# Reading an antibody interface on an Hpt domain

Our starting design was an antibody Fv, modelled against an Hpt domain-containing protein from Mariprofundus sp. NF.

The target: MREGVVAGMDSGLTTSALLDDEKLASLFTMIRAPGKREQLICAFESSGSEHVEKLKLAVAQNDREAFFKRLHSLKGSAGTMALCGLVAICSLREDDEHPLTVSQMSTCAKVVEEVYQHSCSLLRDYQKSSVL

The starting antibody: VH: EVQLQESGPSLVKPSQTLSLTCSVTGDSITRNGWSWIRKFPGNKLEYMGYISRRGGTSYHPSLKSRISITRDTSKNQHYLQLSSVTTEDTATYYCANLKLEYWGEGTLVTVSA VL: DIVLTQSPATLSVTPGDSVSLSCRASQSVEFLLHWYQQKSHESPRLLIKYVMALESGIPSRFSGSGSGTDFTLSINSVETEDFGMYFCQQATKYGVTFGGGTKLEIK

Here is the predicted structure of the unmutated complex.
Amino acid sequence: MREGVVAGMDSGLTTSALLDDEKLASLFTMIRAPGKREQLICAFESSGSEHVEKLKLAVAQNDREAFFKRLHSLKGSAGTMALCGLVAICSLREDDEHPLTVSQMSTCAKVVEEVYQHSCSLLRDYQKSSVL
Amino acid sequence: EVQLQESGPSLVKPSQTLSLTCSVTGDSITRNGWSWIRKFPGNKLEYMGYISRRGGTSYHPSLKSRISITRDTSKNQHYLQLSSVTTEDTATYYCANLKLEYWGEGTLVTVSA
Amino acid sequence: DIVLTQSPATLSVTPGDSVSLSCRASQSVEFLLHWYQQKSHESPRLLIKYVMALESGIPSRFSGSGSGTDFTLSINSVETEDFGMYFCQQATKYGVTFGGGTKLEIK
């Protein structure tokens, strides 16, 4: 790791903001078969990648219904994998008095993509440490 | 519902050690990490450090030589100790969970001769 | 340390006005930017996580936007209960810092 974070707070604080490791450990304790944990992570990565791409497409098409449908789908997948940061971002809502603008939907899609990529990295880091 | 309450002396003399207690109700302190934050006169907030769910600590570099955060799981409390205080340590001290989602009421500590 | 600079220092407004509060980071904090409200004699209250996600119980007149280094908290139609201090906060691998605050006060 070449990050140069020699004097600041450690990355454990950032990890706790994005991943509920107690909840993930409980999930993985219930899954004993070798490779089943890998299958879960791969399934999330595959479906999440598709949701992120469809979310960006919905923004490009100004399709609000598709946009919120993809947010809600990704929220469900993230919740199953204990990705509390991604759940929080995907919990964005609108109401009749304050509908989201296209600009706000675009910003949300960018943030969701960044959090999704971080979340996948954290799941893989957790998997590596739990094997030991 | 988790609740946090700070307690300790409101007045501390220069060069002494400031000792504060955060009492937690509604959850076990081993389920979370816990943070200490202070607010100086003039509304400047400073994050002081945390104790993780597993008991590891991390501190602001400017405080690292003077600060200690500990816990007592049997009392469901965590503690802040700040040694060699000066008048510049006068502040309102808060405890909070690691993610800073819920905070105690805060306690004003004045450092004065 | 990542410095968060909030502006303006003070906003004087009439209930019903819409306002925007700025937070600028000295380097990118990506999406790890949060907003707090603190009223007189109260503890900070988390309003928004991750730039734009409202906490439970926070009115929809609050919204957040921005990314990277430039962030905005907006209040659409300020209510009397909204007056107080507003702080931005970041938590990255480089540590946790707060902005200097914006005081929202009645005109």

Numbering runs sequentially along each chain. HC and LC mark the antibody's heavy and light chains, and unmarked residues are the target's. Every structure and binding effect here was predicted by a model, and none was measured.

The light chain lay across the target's helices, with LC Phe31 against Leu18, Val111, Glu114, Val115 and His118. LC Tyr50 hydrogen-bonded to the Ala17 backbone and covered Leu18, Gly85, Ala88 and Ile89, while LC Met52 rested on Leu92, Thr107 and Cys108. HC Leu98 and LC Val96 met Leu13, and HC Arg53 formed salt bridges with Asp21 and Glu22.

Each step altered the best design so far, the parent sequence.

## 1. LC F31L

With LC F31L, predicted binding was weaker. The ring in CDR-L1 had spanned five target residues, and with leucine the model found no reliable placement for the antibody. Leucine may have fitted that partly polar surface poorly, but we had no new contacts to check.

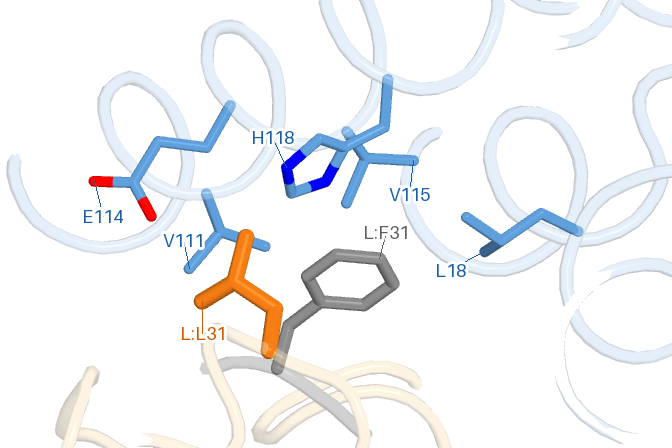
LC F31L beside target Leu18, Val111, Glu114, Val115 and His118, with the old side chain gray, the new one orange and the target blue. Throughout, dashed lines are the polar contacts of just the one model drawn; the discussion ignores those that don't recur across predictions.

## 2. HC K99R + LC F31Y + LC M52L

HC K99R + LC F31Y + LC M52L ranked about the same, so the parent sequence stayed. In CDR-H3, HC Arg99 preserved the lysine's contacts with Ser16 and Ala17. LC Tyr31 added a hydrogen bond to His118, and LC Leu52 reached Val111, but HC Arg53 lost its bridge to Glu22. These conservative swaps may simply have balanced out.

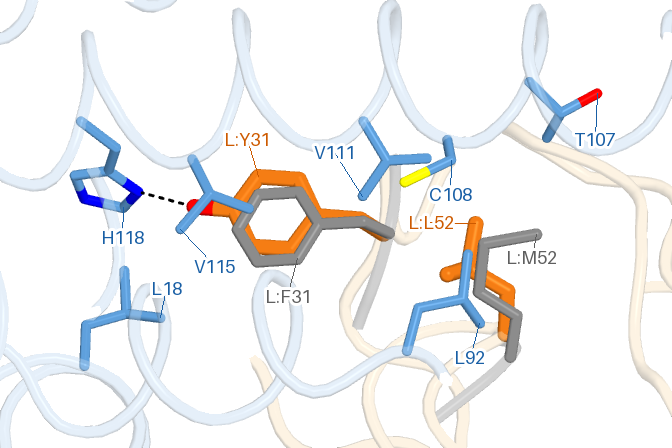
LC F31Y + LC M52L with target Leu18, Leu92, Thr107, Cys108, Val111, Val115 and His118.

## 3. HC R54K + LC A91L + LC Y94N

HC R54K + LC A91L + LC Y94N brought a large predicted gain and became the parent sequence. In CDR-L3, LC Ala91 had only grazed Thr14, whereas the longer leucine packed against both Leu13 and Thr14. HC Tyr47 also reached Leu13. Neither HC Lys54 nor LC Asn94 held a steady contact, so better burial of Leu13 was a plausible explanation, though no change was tested alone.

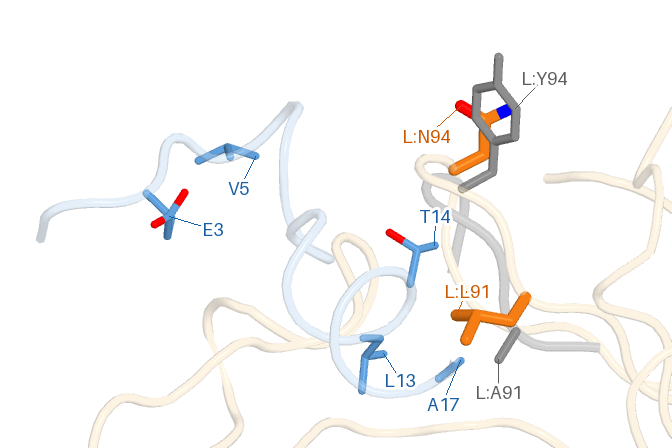
LC Y94N + LC A91L with target Glu3, Val5, Leu13, Thr14 and Ala17.

## 4. HC S58F + LC L32V + LC Y50G

After HC S58F + LC L32V + LC Y50G, the design was far less likely to bind, by the model, and had no dependable pose. Glycine removed the CDR-L2 ring and its bond to Ala17, valine shortened a side chain touching Thr14, and phenylalanine added bulk near Gly8 and Met9. Any of these could have contributed.

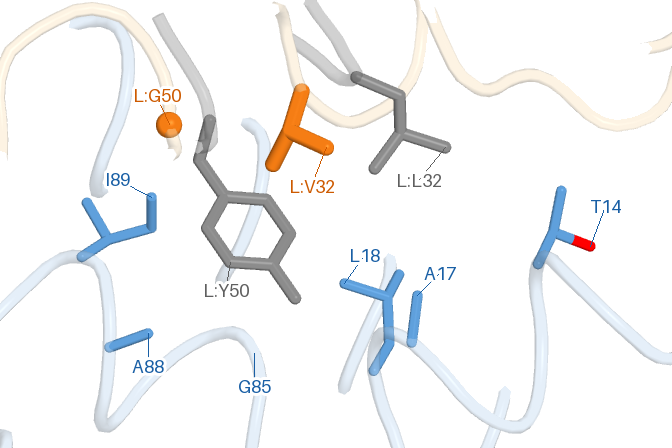
LC Y50G + LC L32V with target Thr14, Ala17, Leu18, Gly85, Ala88 and Ile89.

## 5. LC Y50G + LC L91Q + LC T92N

LC Y50G + LC L91Q + LC T92N ranked far worse. LC Gly50 only brushed Ile89 and Val111. LC Gln91 traded leucine's packing for a hydrogen bond to the Leu13 backbone, and LC Asn92 remained marginal at Thr14. One new polar bond probably could not repay the loss of two nonpolar patches.

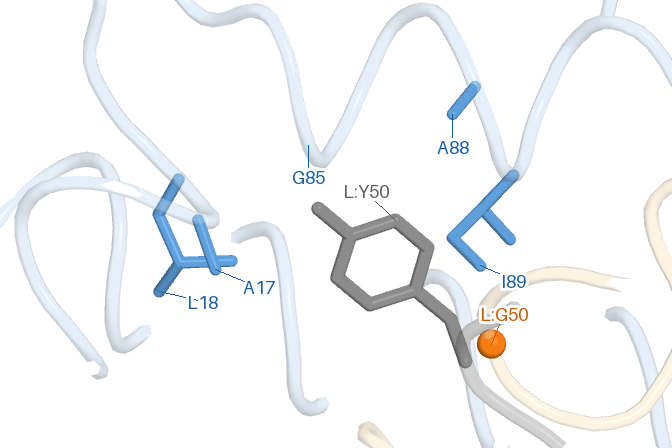
LC Y50G with target Ala17, Leu18, Gly85, Ala88 and Ile89.

## 6. HC R31H

HC R31H left predicted binding essentially unchanged and was not kept. By now this CDR-H1 arginine scarcely reached Glu22, and histidine made no lasting contact, so there was apparently little to lose.

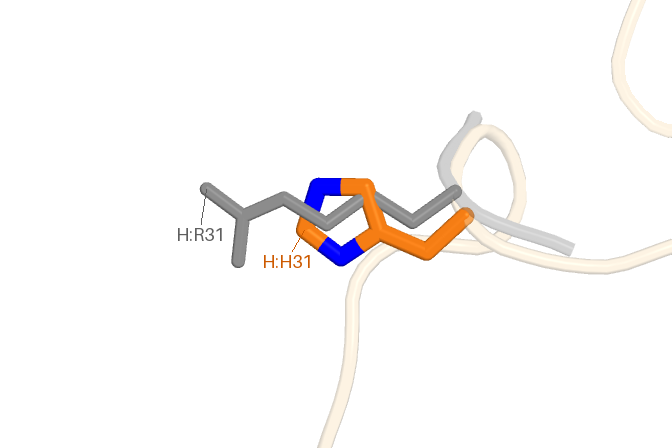
HC R31H, with no target residue close enough to draw.

## 7. LC E30S + LC M52A + LC L91G

A large predicted loss followed LC E30S + LC M52A + LC L91G, and the model could not settle on a pose. All three side chains shrank. LC Glu30 had bonded to His118, LC Met52 had lain against Leu92, Thr107 and Cys108, and LC Leu91 had covered Leu13 and Thr14. Stripping three sites together probably left too little support.

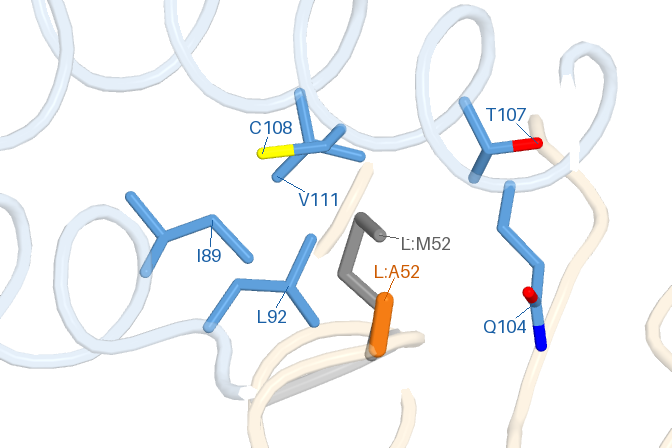
LC M52A with target Ile89, Leu92, Gln104, Thr107, Cys108 and Val111.

## 8. LC F31N

LC F31N ranked level with the parent sequence, which we retained. The small amide touched only Val111, giving up the ring's broad footprint, while LC Thr92 gained a backbone hydrogen bond to Thr14. So the ring appeared dispensable here. The contacts did not explain why asparagine was tolerated when leucine, in an earlier parent sequence, was not.

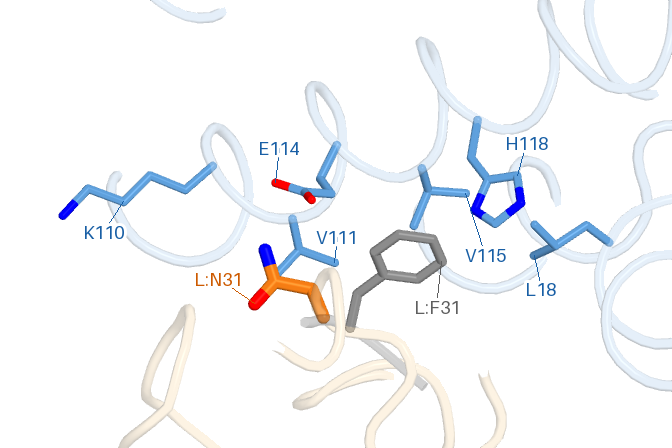
LC F31N with target Leu18, Lys110, Val111, Glu114, Val115 and His118.

## 9. HC S58I + HC L98D + LC Y50R

Predicted binding was much weaker with HC S58I + HC L98D + LC Y50R, which gave no trustworthy pose. Charges replaced HC Leu98, which had touched Leu13, and LC Tyr50, which had covered Ala88 and Ile89. Burying charge against nonpolar residues is costly and could explain this, although the added bulk of HC Ile58 could not be excluded.

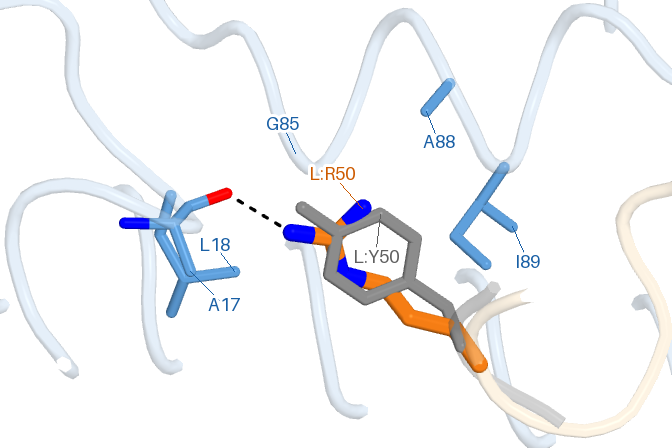
LC Y50R with target Ala17, Leu18, Gly85, Ala88 and Ile89.

## 10. HC R53N + HC K99N + LC F31E

HC R53N + HC K99N + LC F31E produced no clear predicted gain or loss and was set aside. In CDR-H2, HC Asn53 gave up the salt bridge to Asp21, while HC Asn99 gained hydrogen bonds to Ser16 and Ala17. LC Glu31 touched Val111 and Glu114. The new bonds may have offset the lost bridge.

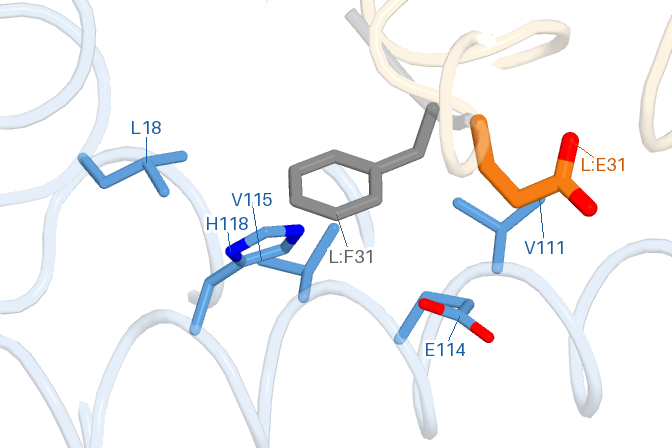
LC F31E with target Leu18, Val111, Glu114, Val115 and His118.

## 11. LC G95Y

LC G95Y ranked better and became the parent sequence. The glycine had just skimmed Met9, and the tyrosine made no steady target contact. Elsewhere, HC Ser52 and HC Lys54 engaged Asp10, while LC Leu91 slipped off Leu13. The benefit was presumably indirect, perhaps from restricting the shape of CDR-L3.

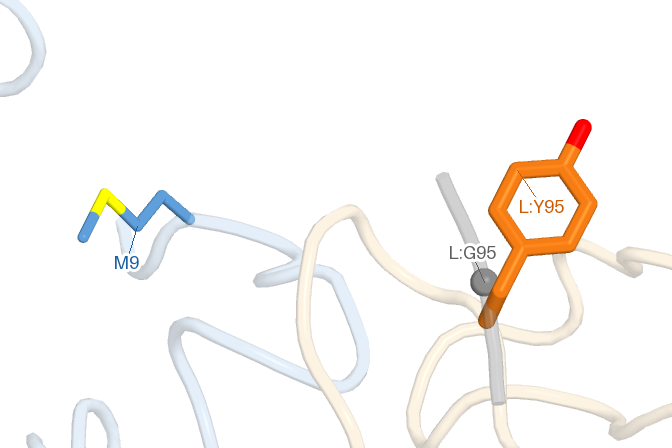
LC G95Y near target Met9.

## 12. HC K99A + LC E30N + LC M52L

For HC K99A + LC E30N + LC M52L, the result was a predicted loss. HC Ala99 no longer reached Ser16 and Ala17, and LC Asn30 dropped a faint contact with His118. LC Leu52 kept methionine's partners and added Val111, as in step 2, which made the alanine a likelier suspect.

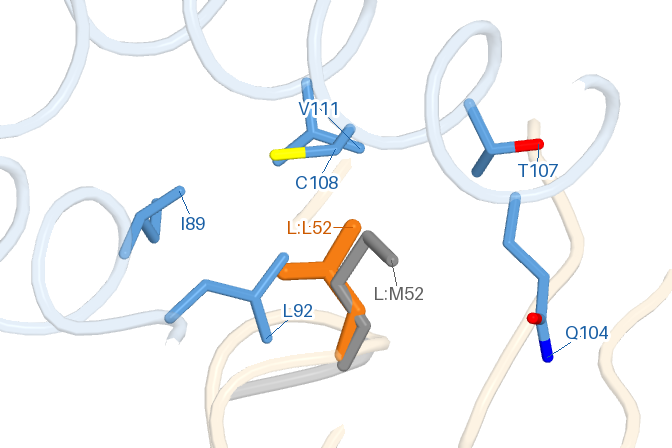
LC M52L with target Ile89, Leu92, Gln104, Thr107, Cys108 and Val111.

## 13. LC F31H + LC M52S + LC N94F

LC F31H + LC M52S + LC N94F made binding far less likely, by the model. The pose shifted. LC His31 kept only Glu114 and Val115, and LC Ser52 lost all of methionine's packing. In the parent sequence, LC Asn94 had come to hydrogen-bond with Leu13 and Thr14, and phenylalanine kept none of those bonds. Losing two anchors plausibly let the antibody slide.

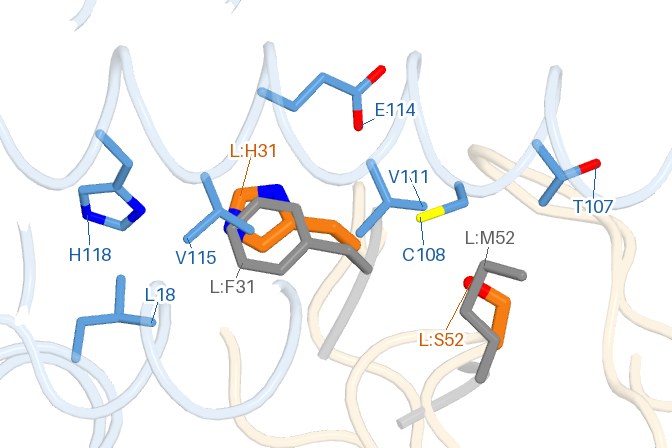
LC F31H + LC M52S with target Leu18, Thr107, Cys108, Val111, Glu114, Val115 and His118.

## 14. HC S58Y + LC F31Y + LC Y50Q

Predicted binding was stronger with HC S58Y + LC F31Y + LC Y50Q, and we carried all three forward. LC Tyr31 added Val111 and a hydrogen bond to His118. LC Gln50 surrendered most of the ring's contacts but bonded to the Gly85 backbone, suggesting that a neutral hydrogen-bond donor could serve there. HC Tyr58, like the serine, held no steady contact. We could not divide the credit.

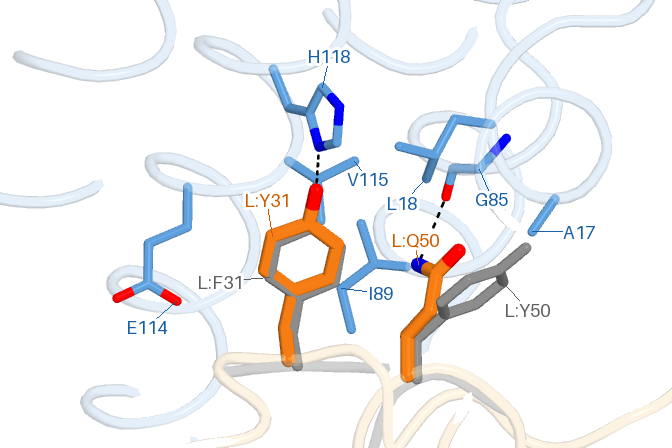
LC Y50Q + LC F31Y with target Ala17, Leu18, Gly85, Ile89, Glu114, Val115 and His118.

## 15. HC K99V + LC Y31N + LC Q50Y

HC K99V + LC Y31N + LC Q50Y ranked better and took over as the parent sequence. HC Val99 packed against Ser16 and Ala17 without lysine's charge. LC Asn31 covered less surface but bonded to Glu114. The restored LC Tyr50 recovered the Ala17 backbone bond and contacts with Leu18 and Ala88. Each offered a possible benefit, and none was isolated.

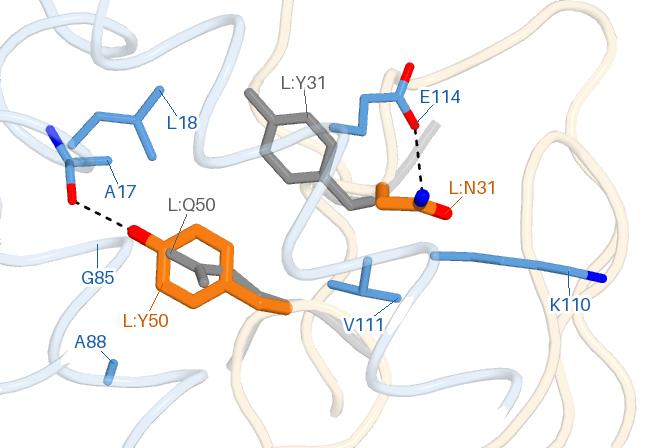
LC Q50Y + LC Y31N with target Ala17, Leu18, Gly85, Ala88, Lys110, Val111 and Glu114.

## 16. HC L98R + LC L32H + LC L91V

With HC L98R + LC L32H + LC L91V, the design ranked far worse, and no convincing pose emerged. HC Leu98 and LC Leu91 had both touched Leu13, and LC Leu32 had touched Leu18. Making them charged, shorter and more polar, respectively, probably disrupted that hydrophobic packing.

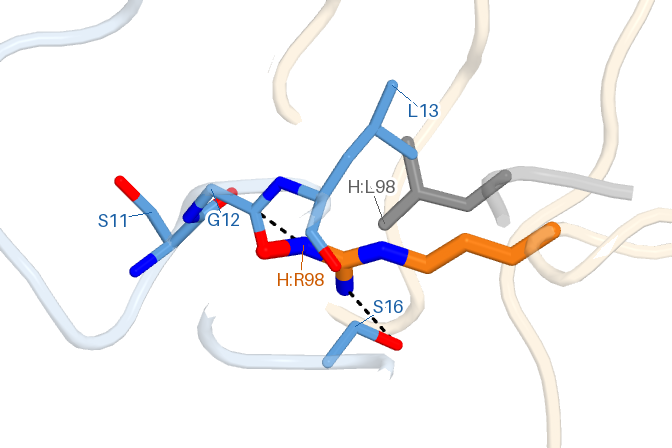
HC L98R with target Ser11, Gly12, Leu13 and Ser16.

## What the predictions favored

The best design came from step 15 and ranked far better than the start, with a confidently modelled interface. It carried HC R54K + HC S58Y + HC K99V + LC F31N + LC A91L + LC Y94N + LC G95Y.

Its sequence: VH: EVQLQESGPSLVKPSQTLSLTCSVTGDSITRNGWSWIRKFPGNKLEYMGYISRKGGTYYHPSLKSRISITRDTSKNQHYLQLSSVTTEDTATYYCANLVLEYWGEGTLVTVSA VL: DIVLTQSPATLSVTPGDSVSLSCRASQSVENLLHWYQQKSHESPRLLIKYVMALESGIPSRFSGSGSGTDFTLSINSVETEDFGMYFCQQLTKNYVTFGGGTKLEIK

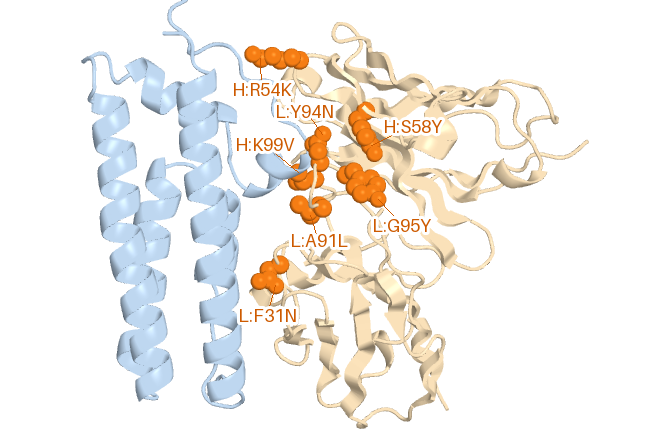
The whole final complex, with the target pale blue, the antibody pale orange and side chains that differ from the start as orange spheres.

Above all, the predictions favored enclosing target Leu13, using HC Tyr47, HC Tyr50, HC Leu98, LC Leu91 and LC Val96. Beside it, they favored LC Asn94 for backbone hydrogen bonds, with LC Tyr95 as an apparently indirect support. HC Ser52 and HC Lys54 met Asp10, and HC Arg53 paired with Asp21 and Glu22, though that pairing seemed replaceable.

On the helices, they favored a neutral hydrogen-bond donor at LC 50, either tyrosine or glutamine, and a sizeable hydrophobic residue at LC 52, either methionine or leucine. HC 99 seemed to need enough side chain to reach Ser16 and Ala17, and LC 31 accepted aromatic or polar residues.

The changes to avoid were charge at HC 98 or LC 50, glycine at LC 50, and smaller or more polar replacements at LC 32, LC 52 or LC 91. Those warnings came from combined changes, so they hold more firmly as a pattern than for any single residue.